The binder covered a surface of the target, a DUF2116 family Zn-ribbon domain-containing protein from Bacteroidota, made of β-strands and their adjoining loops. The strands offered leucine, valine, tyrosine and threonine side chains, while the loops added polar and charged groups.

Target sequence: MEKRICLFCNEAINGRSDKKFCSDLCRNAHNNKLNSNENNYVRNLILMLRKNRRILQHVLTTDKITLAKQKLLDLGFNFKYITHTQITRNGHQYNYCFEYGYMLLDSGLVLVVKKQIESEHKS

Starting binder sequence: MSFEEMFRILRRIVRRNGRMSDEEAEEQARFFLRIFQRMSSQEAQDLFEELQEAYEDQDEAQNQ

Predicted complex (target, then binder):
Amino acid sequence: MEKRICLFCNEAINGRSDKKFCSDLCRNAHNNKLNSNENNYVRNLILMLRKNRRILQHVLTTDKITLAKQKLLDLGFNFKYITHTQITRNGHQYNYCFEYGYMLLDSGLVLVVKKQIESEHKS
Amino acid sequence: MSFEEMFRILRRIVRRNGRMSDEEAEEQARFFLRIFQRMSSQEAQDLFEELQEAYEDQDEAQNQ
Repeated sequence: MEKRICLFCNEAINGRSDKKFCSDLCRNAHNNKLNSNENNYVRNLILMLRKNRRILQHVLTTDKITLAKQKLLDLGFNFKYITHTQITRNGHQYNYCFEYGYMLLDSGLVLVVKKQIESEHKS
Repeated sequence: MSFEEMFRILRRIVRRNGRMSDEEAEEQARFFLRIFQRMSSQEAQDLFEELQEAYEDQDEAQNQ
């Protein structure tokens, strides 16, 4: 027998099986708790990563493109937020925001790329 | 090597390795020309070599 428990106050819920809160007061308090500083930090990180991803996607009209680093900055790109890096056999470091990445070049240039999801090639 | 020779080689490399149209490759080549014109011959040569490596190395990274 499964007890249905309010997600905020942990009291038993009466009513429909899809009801998650015992009252509007508890639902509102739960939503306010979700906006805590901890959740805001994680939410902001995800939002910054997604913004960076959209910027790289926007400028990448081809498989690869070289552009000025300043152009990414002007679009609002923040170089502090990446998901991971990849180092090639030649020692070049690519920084990724999900499937879109970039490599810093000399003279204020950036090479932007999209990582292939499948590594297999049909020969 | 002259700037025109570097320009033609880079245009070919970016078109092939960037899989871009002739118009897009021309835009990239004009962008490189502006950059090369503002630097010394040695700086231009160094950047030219970096661009060649980056586009070829990038293909390897994408395939891995």

The binder had three helices and a C-terminal tail. Its first two helices and their linker lay against target residues 62 to 68, the second and third helices met the target's Leu109, and the tail reached the target's loop around Asn90. All structures and binding effects described here came from computation, not experiment. Each mutant was made from, and compared with, the best design up to that point, called the template.

## Arginine and phenylalanine

The first mutant carried Arg19→His + Phe31→Tyr. The binder's Arg19 had formed a salt bridge with target Asp63, and Phe31 had rested on target Thr66, Leu67, Ala68 and Leu109. Taken together, the swaps appeared to disfavor binding strongly in the prediction. The mutant could not be placed reliably on the target. A lost charge pair or a hydroxyl in a largely nonpolar site could have been responsible.

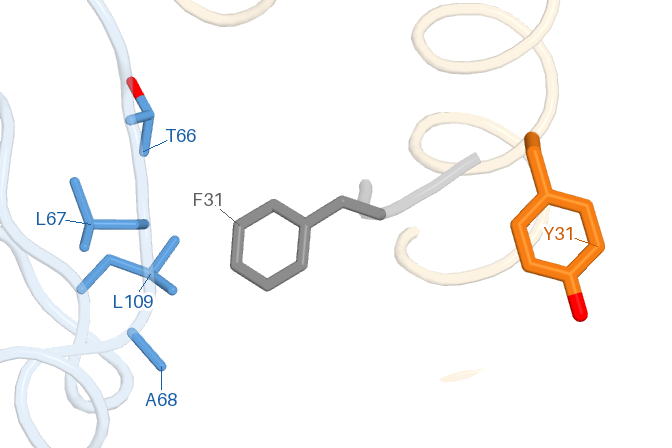
Phe31→Tyr, overlaid on the template's pose near target Thr66, Leu67, Ala68 and Leu109, with the old side chain gray, the new one orange and target residues blue. Throughout, dashed lines are the polar contacts of just the one model drawn; a bond that most other predictions lack is treated as absent in the text.

## A branched side chain in helix 2

Ile35→Met replaced a residue that lay against the target's Leu109. With methionine in place, predicted binding fell steeply. No dependable binding mode emerged. Both residues are hydrophobic, so the site may have depended on isoleucine's compact, branched shape.

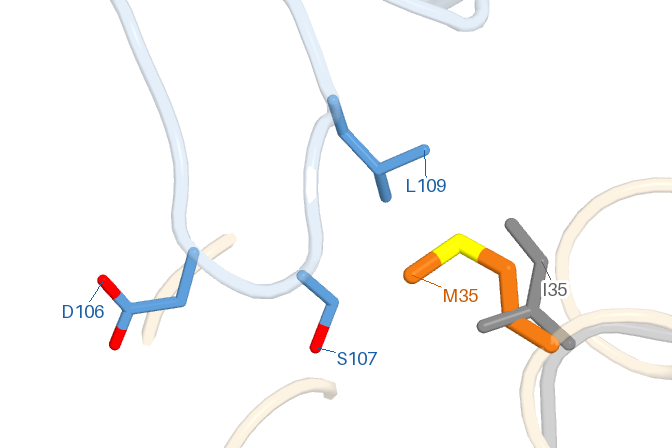
Ile35→Met, overlaid on the template's pose near target Asp106, Ser107 and Leu109.

## An acid in helix 3

Glu53→Leu changed a side chain that touched the target's His92. Carrying it, the binder was impaired in modelled binding relative to the template. Its position on the target became uncertain, perhaps because this spot beside a histidine suited a polar group.

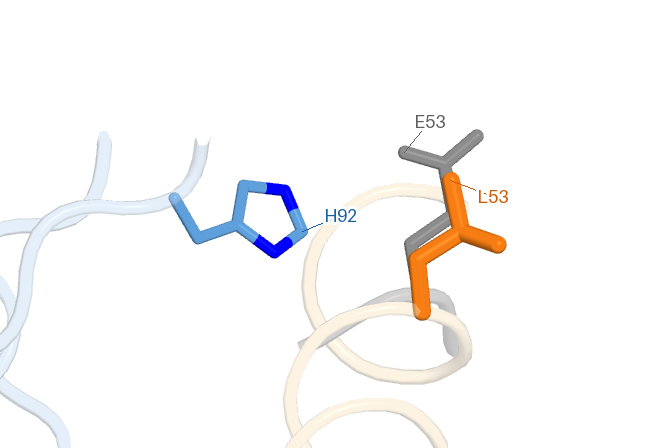
Glu53→Leu beside target His92.

## An alanine in the tail

Ala61→Leu enlarged a residue that only grazed the target's Thr88. Carrying leucine, the binder was predicted to be much stronger than the template, and it became the new template. Leu61 just brushed the target's Gln116, too slight a contact to explain so large a gain.

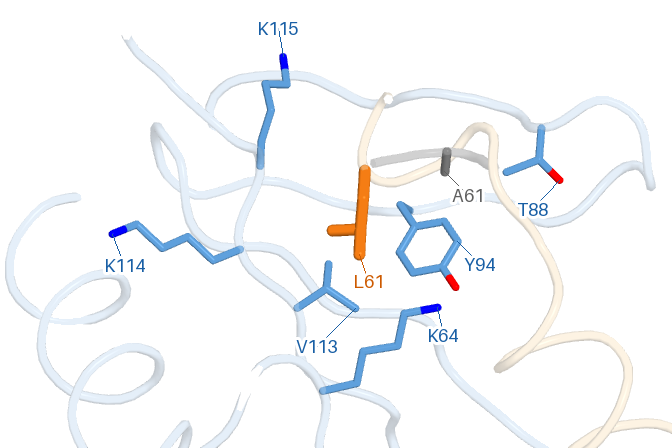
Ala61→Leu among target Thr88, Tyr94, Val113, Lys114 and Lys115.

## From acid to amide

Glu50→Gln altered a residue that leaned on the target's Leu105 and Asp106 and hydrogen-bonded to the Asp106 backbone, placing two negative charges close together. The mutant was predicted to stick better than the template, and the swap was kept. Gln50 preserved both the packing and the hydrogen bond. Its neutral amide probably helped by removing the repulsion while keeping nearly the same shape.

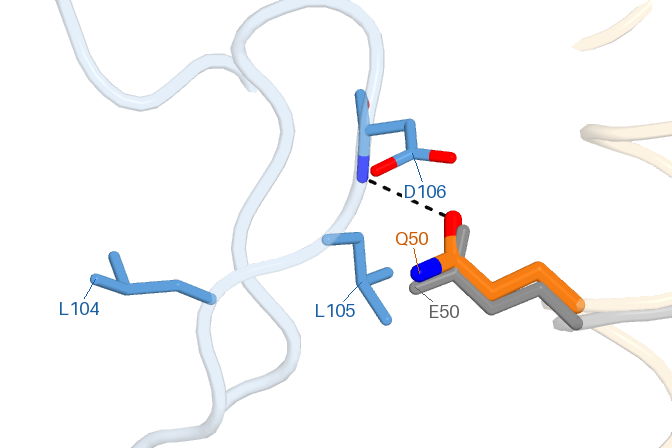
Glu50→Gln beside target Leu104, Leu105 and Asp106.

## An indole in the tail

Gln58→Trp replaced a side chain lying against the target's Lys64. Once tryptophan was in the sequence, expected affinity was lower. Trp58 touched target Asp63 as well as Lys64, and other tail residues gained contacts with target Arg89 and Lys114. These additions did not explain the decline, though a bulky ring may have suited the charged loop poorly.

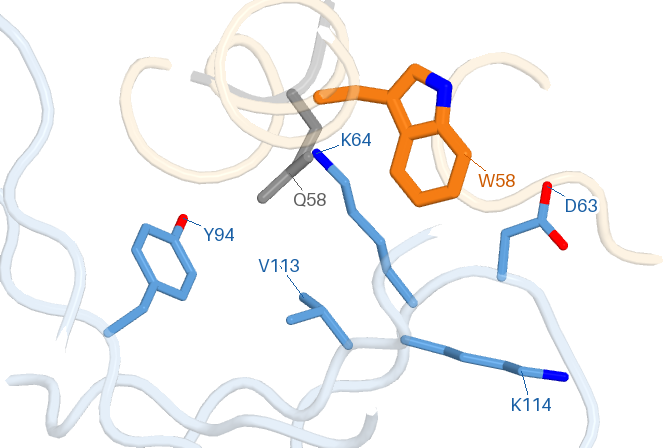
Gln58→Trp near target Asp63, Lys64 and Val113.

## Valine and phenylalanine

In Glu24→Val + Ala54→Phe, both original residues had made only glancing contacts: Glu24 with target Thr61 and Thr62, and Ala54 with target Tyr94, Met103, Leu105 and Leu111. Together, the swaps appeared to disfavor computed binding heavily.

Val24 had no lasting contact, while Phe54 pressed against target Lys64, Tyr94, Leu111 and Val113. The binder shifted, losing the hydrogen bonds from its Gly18 to target Asp63 and from its Gln50 to target Asp106. The ring may have displaced it, although the valine's share was unknown.

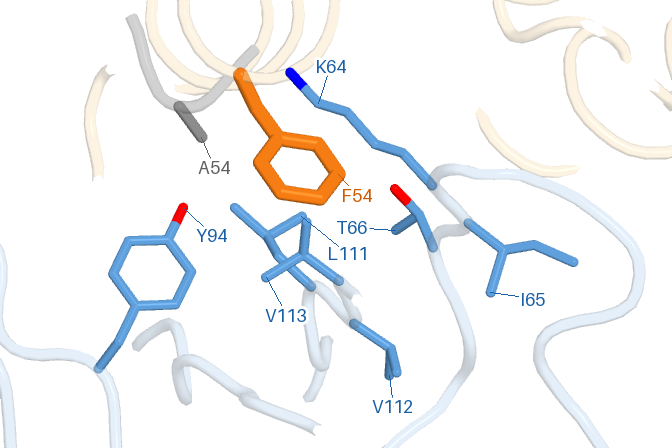
Ala54→Phe among target Lys64, Tyr94, Leu111 and Val113.

## Two small residues

Gly18→Glu + Ala54→Ser changed that same alanine and a glycine whose backbone hydrogen-bonded to the backbone of target Asp63. With both in place, predicted binding dropped sharply.

Glu18 no longer held the target. Ser54 made a backbone hydrogen bond to target Tyr94, but the binder's Asp57 lost its bond to target Asn90. Glycine may have allowed a backbone shape that glutamate could not adopt, or serine may have been too polar for its surroundings.

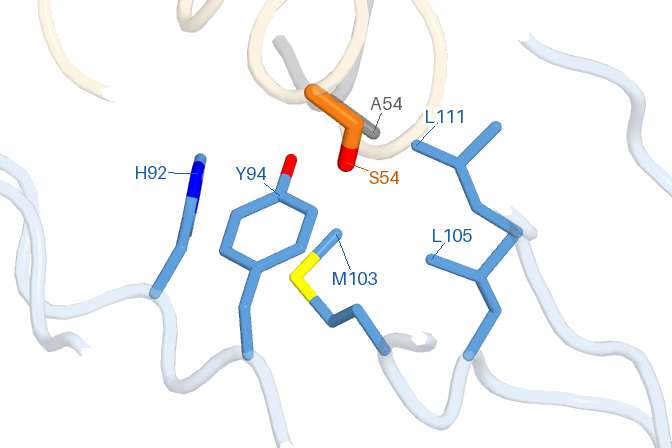
Ala54→Ser among target Tyr94, Met103, Leu105 and Leu111.

## Positions 17 and 51

Asn17→Phe + Leu51→Ile involved marginal contacts, Asn17 with target Lys64 and Leu51 with target Thr66 and Leu105. Carrying the pair, the binder was improved in modelled binding, and it took over as template.

Phe17 still only grazed target Lys64, and Ile51 skimmed target Leu105 and Leu109. In the tail, however, Asp57 gained a backbone hydrogen bond to target Lys64, and Asp59 bonded to the backbone of target Arg89. The benefit may have been indirect, and neither swap could be credited alone.

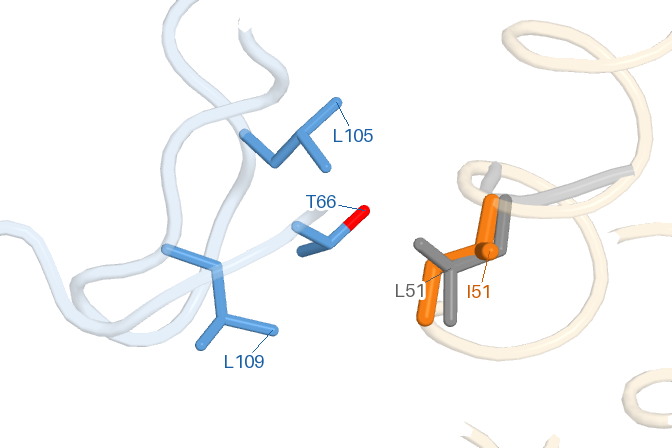
Leu51→Ile near target Thr66, Leu105 and Leu109.

## The aspartate at position 59

Asp59→Phe replaced a residue that lay against target Thr88 and Arg89 and hydrogen-bonded to the Arg89 backbone. Carrying it, the binder was expected to be far weaker than the template. Phe59 found no stable partner, and the binder's Asp57 and Glu60 lost contacts with target Lys64 and Tyr94, respectively. A ring unable to replace the carboxylate's hydrogen bond probably loosened the neighboring tail.

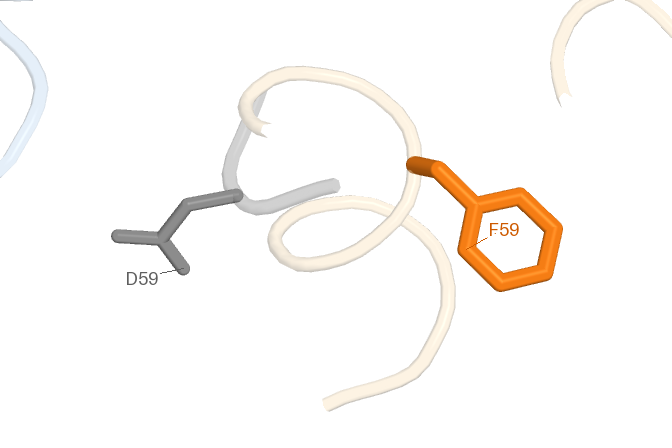
Asp59→Phe, with the template overlaid on the mutant's pose and no target residue near enough to be drawn.

## Methionine at position 57

Asp57→Met changed a residue that hydrogen-bonded to target Thr88, Asn90 and His92 and, through its backbone, to target Lys64. The mutant was predicted to stick far worse than the template. No trustworthy arrangement of the complex was found. Methionine, longer and largely nonpolar, presumably could not satisfy this cluster of polar groups.

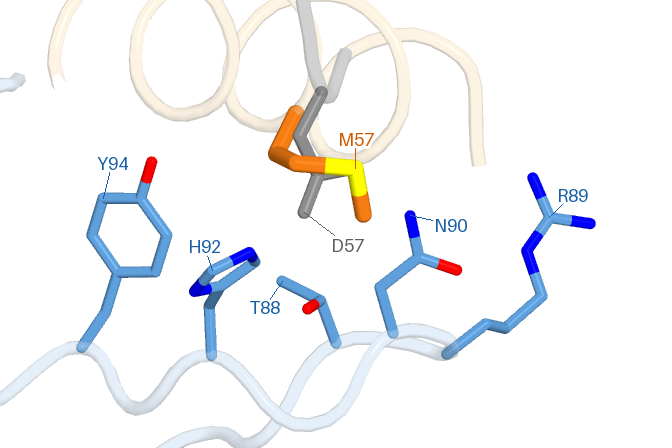
Asp57→Met beside target Thr88, Asn90 and His92.

## A shorter acid at position 53

Glu53→Asp shortened a side chain that by now barely reached the target's His92. With aspartate in the sequence, expected affinity was about the same, and the template was retained. Asp53 kept the faint contact. Set beside the leucine mutant, this suggested that polarity or charge mattered more here than length.

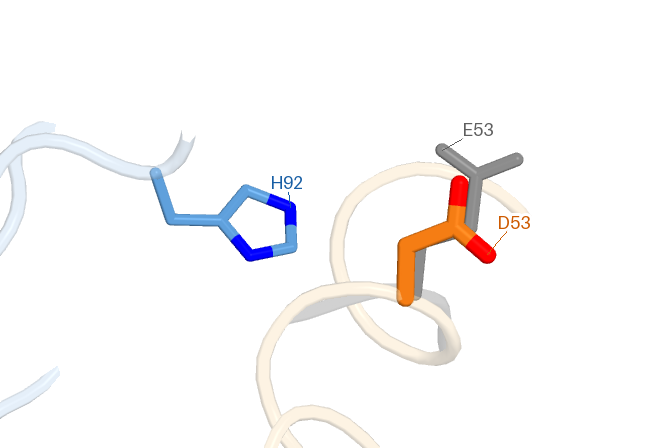
Glu53→Asp beside target His92.

## An amide at position 24

Glu24→Gln neutralized a residue that brushed the target's Thr62. Taken on its own, the swap appeared roughly binding-neutral in the prediction and was not adopted. Gln24 lightly touched target Thr61 and Thr62. Unlike at position 50, there had been no evident repulsion to relieve.

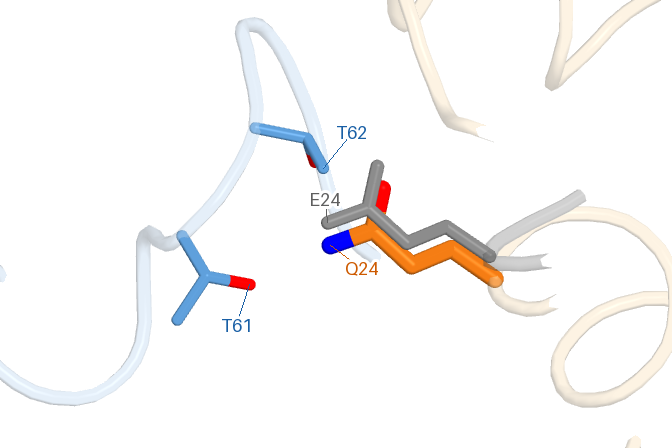
Glu24→Gln near target Thr61 and Thr62.

## Lysine and leucine

The next mutant combined Leu47→Lys + Glu60→Leu. Leu47 had rested on target Asp106 and Leu109. Glu60 had formed a salt bridge with target Lys64, touched target Tyr94 and made a backbone hydrogen bond to target Tyr96. With these swaps in place, computed binding fell.

Lys47 gained a salt bridge to Asp106 but left Leu109, while Leu60 kept only the Tyr94 contact. The new charge pair apparently did not make up for what was lost.

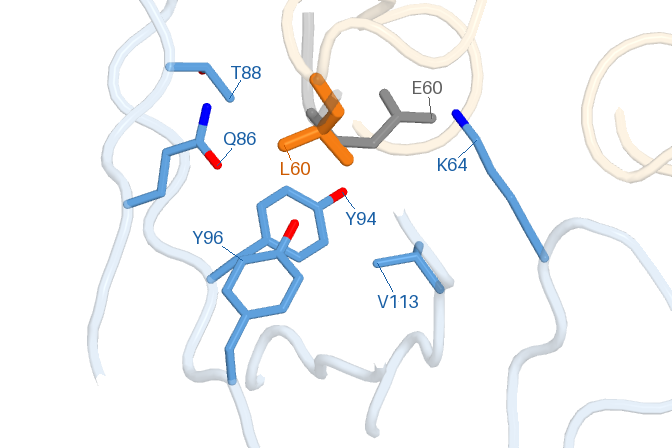
Glu60→Leu near target Lys64, Tyr94 and Tyr96.

## A longer acid at position 57

Asp57→Glu added a methylene to the residue bonded to target Lys64, Thr88, Asn90 and His92. Carrying it, the binder was impaired in predicted binding relative to the template.

Glu57 kept the bonds to Thr88, Asn90 and His92. Yet its backbone and that of the binder's Tyr55 both let go of target Lys64, and the binder's Asp59 left target Arg89. The longer side chain probably reached its partners by moving the tail out of position.

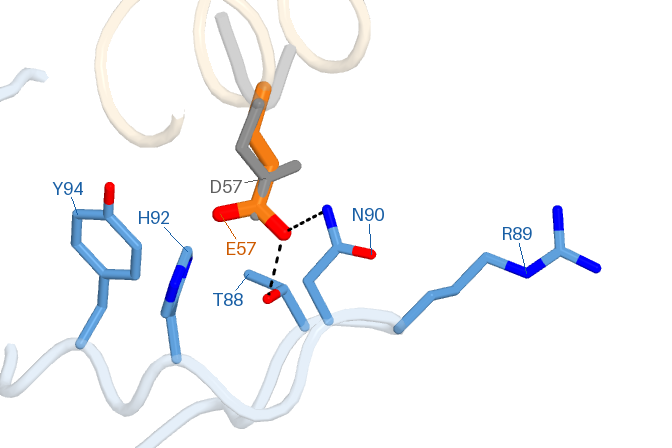
Asp57→Glu beside target Thr88, Arg89, Asn90 and His92.

## Two leucines

In Leu47→Phe + Leu61→Ser, Leu47 had contacted target Asp106 and Leu109, and Leu61 had by this stage settled against target Lys115 and Gln116. With both swaps, the binder was predicted to be much weaker than the template.

Phe47 kept its partners and added target Ser107. Ser61 merely grazed target Gln86 and Ile87, and the binder's Asp59 lost its hydrogen bond to target Arg89. Given the earlier gain from Leu61, its removal was a plausible cause, though the phenylalanine could not be excluded.

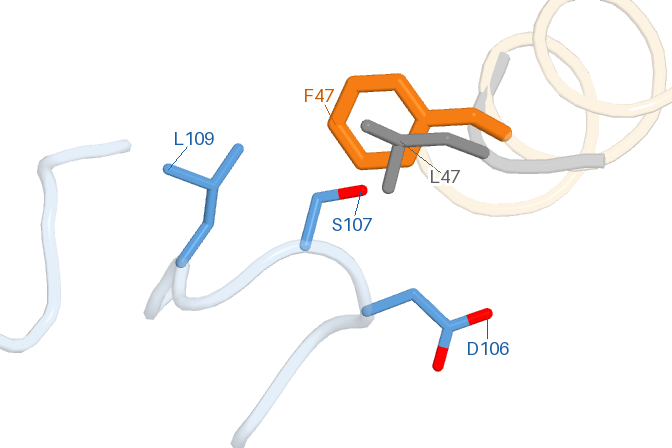
Leu47→Phe near target Asp106, Ser107 and Leu109.

## Exchanging two acids

Asp57→Glu + Glu60→Asp lengthened the acid bonded to target Thr88, Asn90 and His92 and shortened the one paired with target Lys64. The mutant was expected to stick worse than the template. The binder shifted and Asp60 had no persistent contact. The rest of the tail lost the same contacts as with Asp57→Glu alone, which may have sufficed to explain the decline.

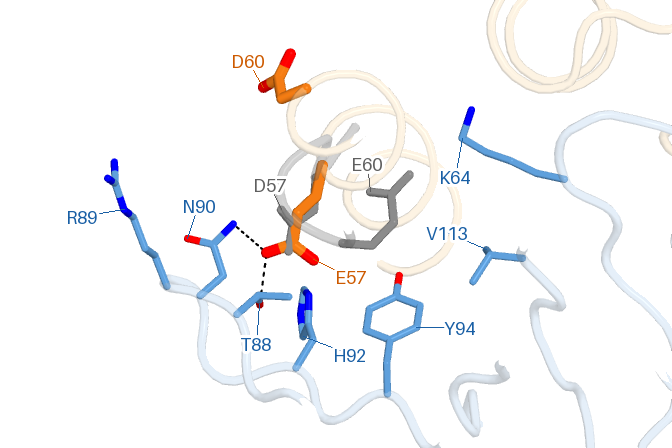
Asp57→Glu + Glu60→Asp near target Lys64, Thr88, Asn90, His92 and Tyr94.

## A shorter acid at position 60

Glu60→Asp, by itself, shortened the residue that engaged target Lys64, Tyr94 and Tyr96. Once it was in the sequence, predicted affinity was essentially unchanged, and the template stayed. Asp60 maintained none of those contacts, so they seemed dispensable. This pointed to position 57 in the preceding mutant and cast suspicion on Leu47→Lys in the earlier pair, although leucine at 60 was never tested alone.

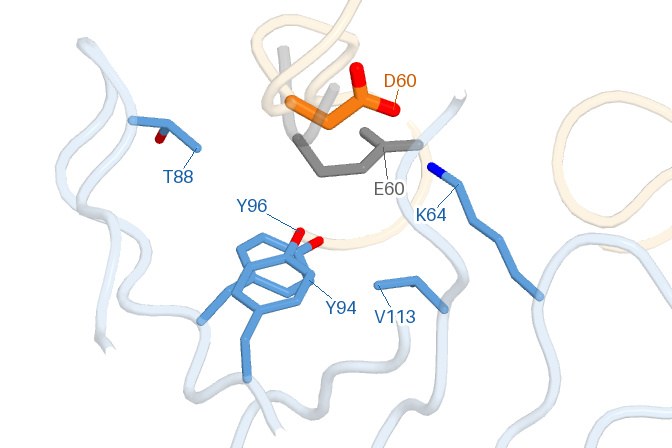
Glu60→Asp near target Lys64, Tyr94 and Tyr96.

## The resulting binder

The best design carried Asn17→Phe + Glu50→Gln + Leu51→Ile + Ala61→Leu. It was predicted to bind far better than the starting binder, with a confidently modelled interface.

Final binder sequence: MSFEEMFRILRRIVRRFGRMSDEEAEEQARFFLRIFQRMSSQEAQDLFEQIQEAYEDQDELQNQ

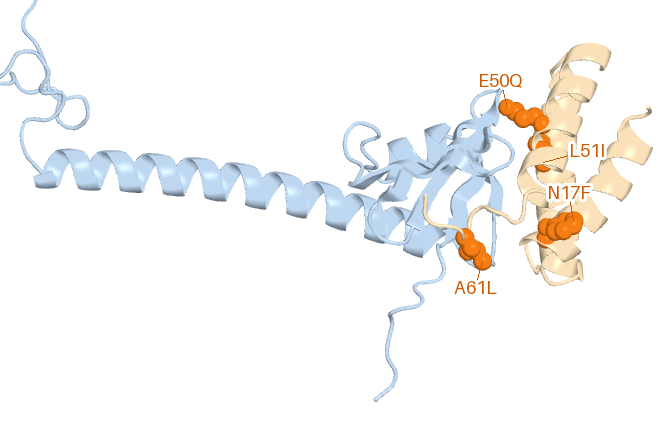
The final complex, with the target pale blue, the binder pale orange and the side chains that differ from the start shown as orange spheres.

The predictions favored a binder that combined nonpolar packing on the strands with closely fitted polar contacts at the loops. The binder's Phe31 and Leu47 covered target Leu109, and isoleucine was preferred to methionine at nearby position 35. Its Gly18 and Arg19 held target Asp63, although these, like Phe31 and Leu47, were changed only in pairs. Its Gln28, Phe32 and Tyr55 met target Thr66 and were never varied.

In the tail, the predictions favored aspartate at 57 for target Thr88, Asn90 and His92, aspartate at 59 for the target's Arg89 backbone, and leucine at 61 near target Lys115 and Gln116. Position 50 was better served by a neutral amide facing target Asp106, and position 53 by an acid than by leucine. Positions 24 and 60 tolerated conservative swaps. The changes to avoid were a like charge beside target Asp106, nonpolar replacements for the tail's aspartates, extra length at 57, a large ring at 58 and, less certainly, any departure from alanine at 54.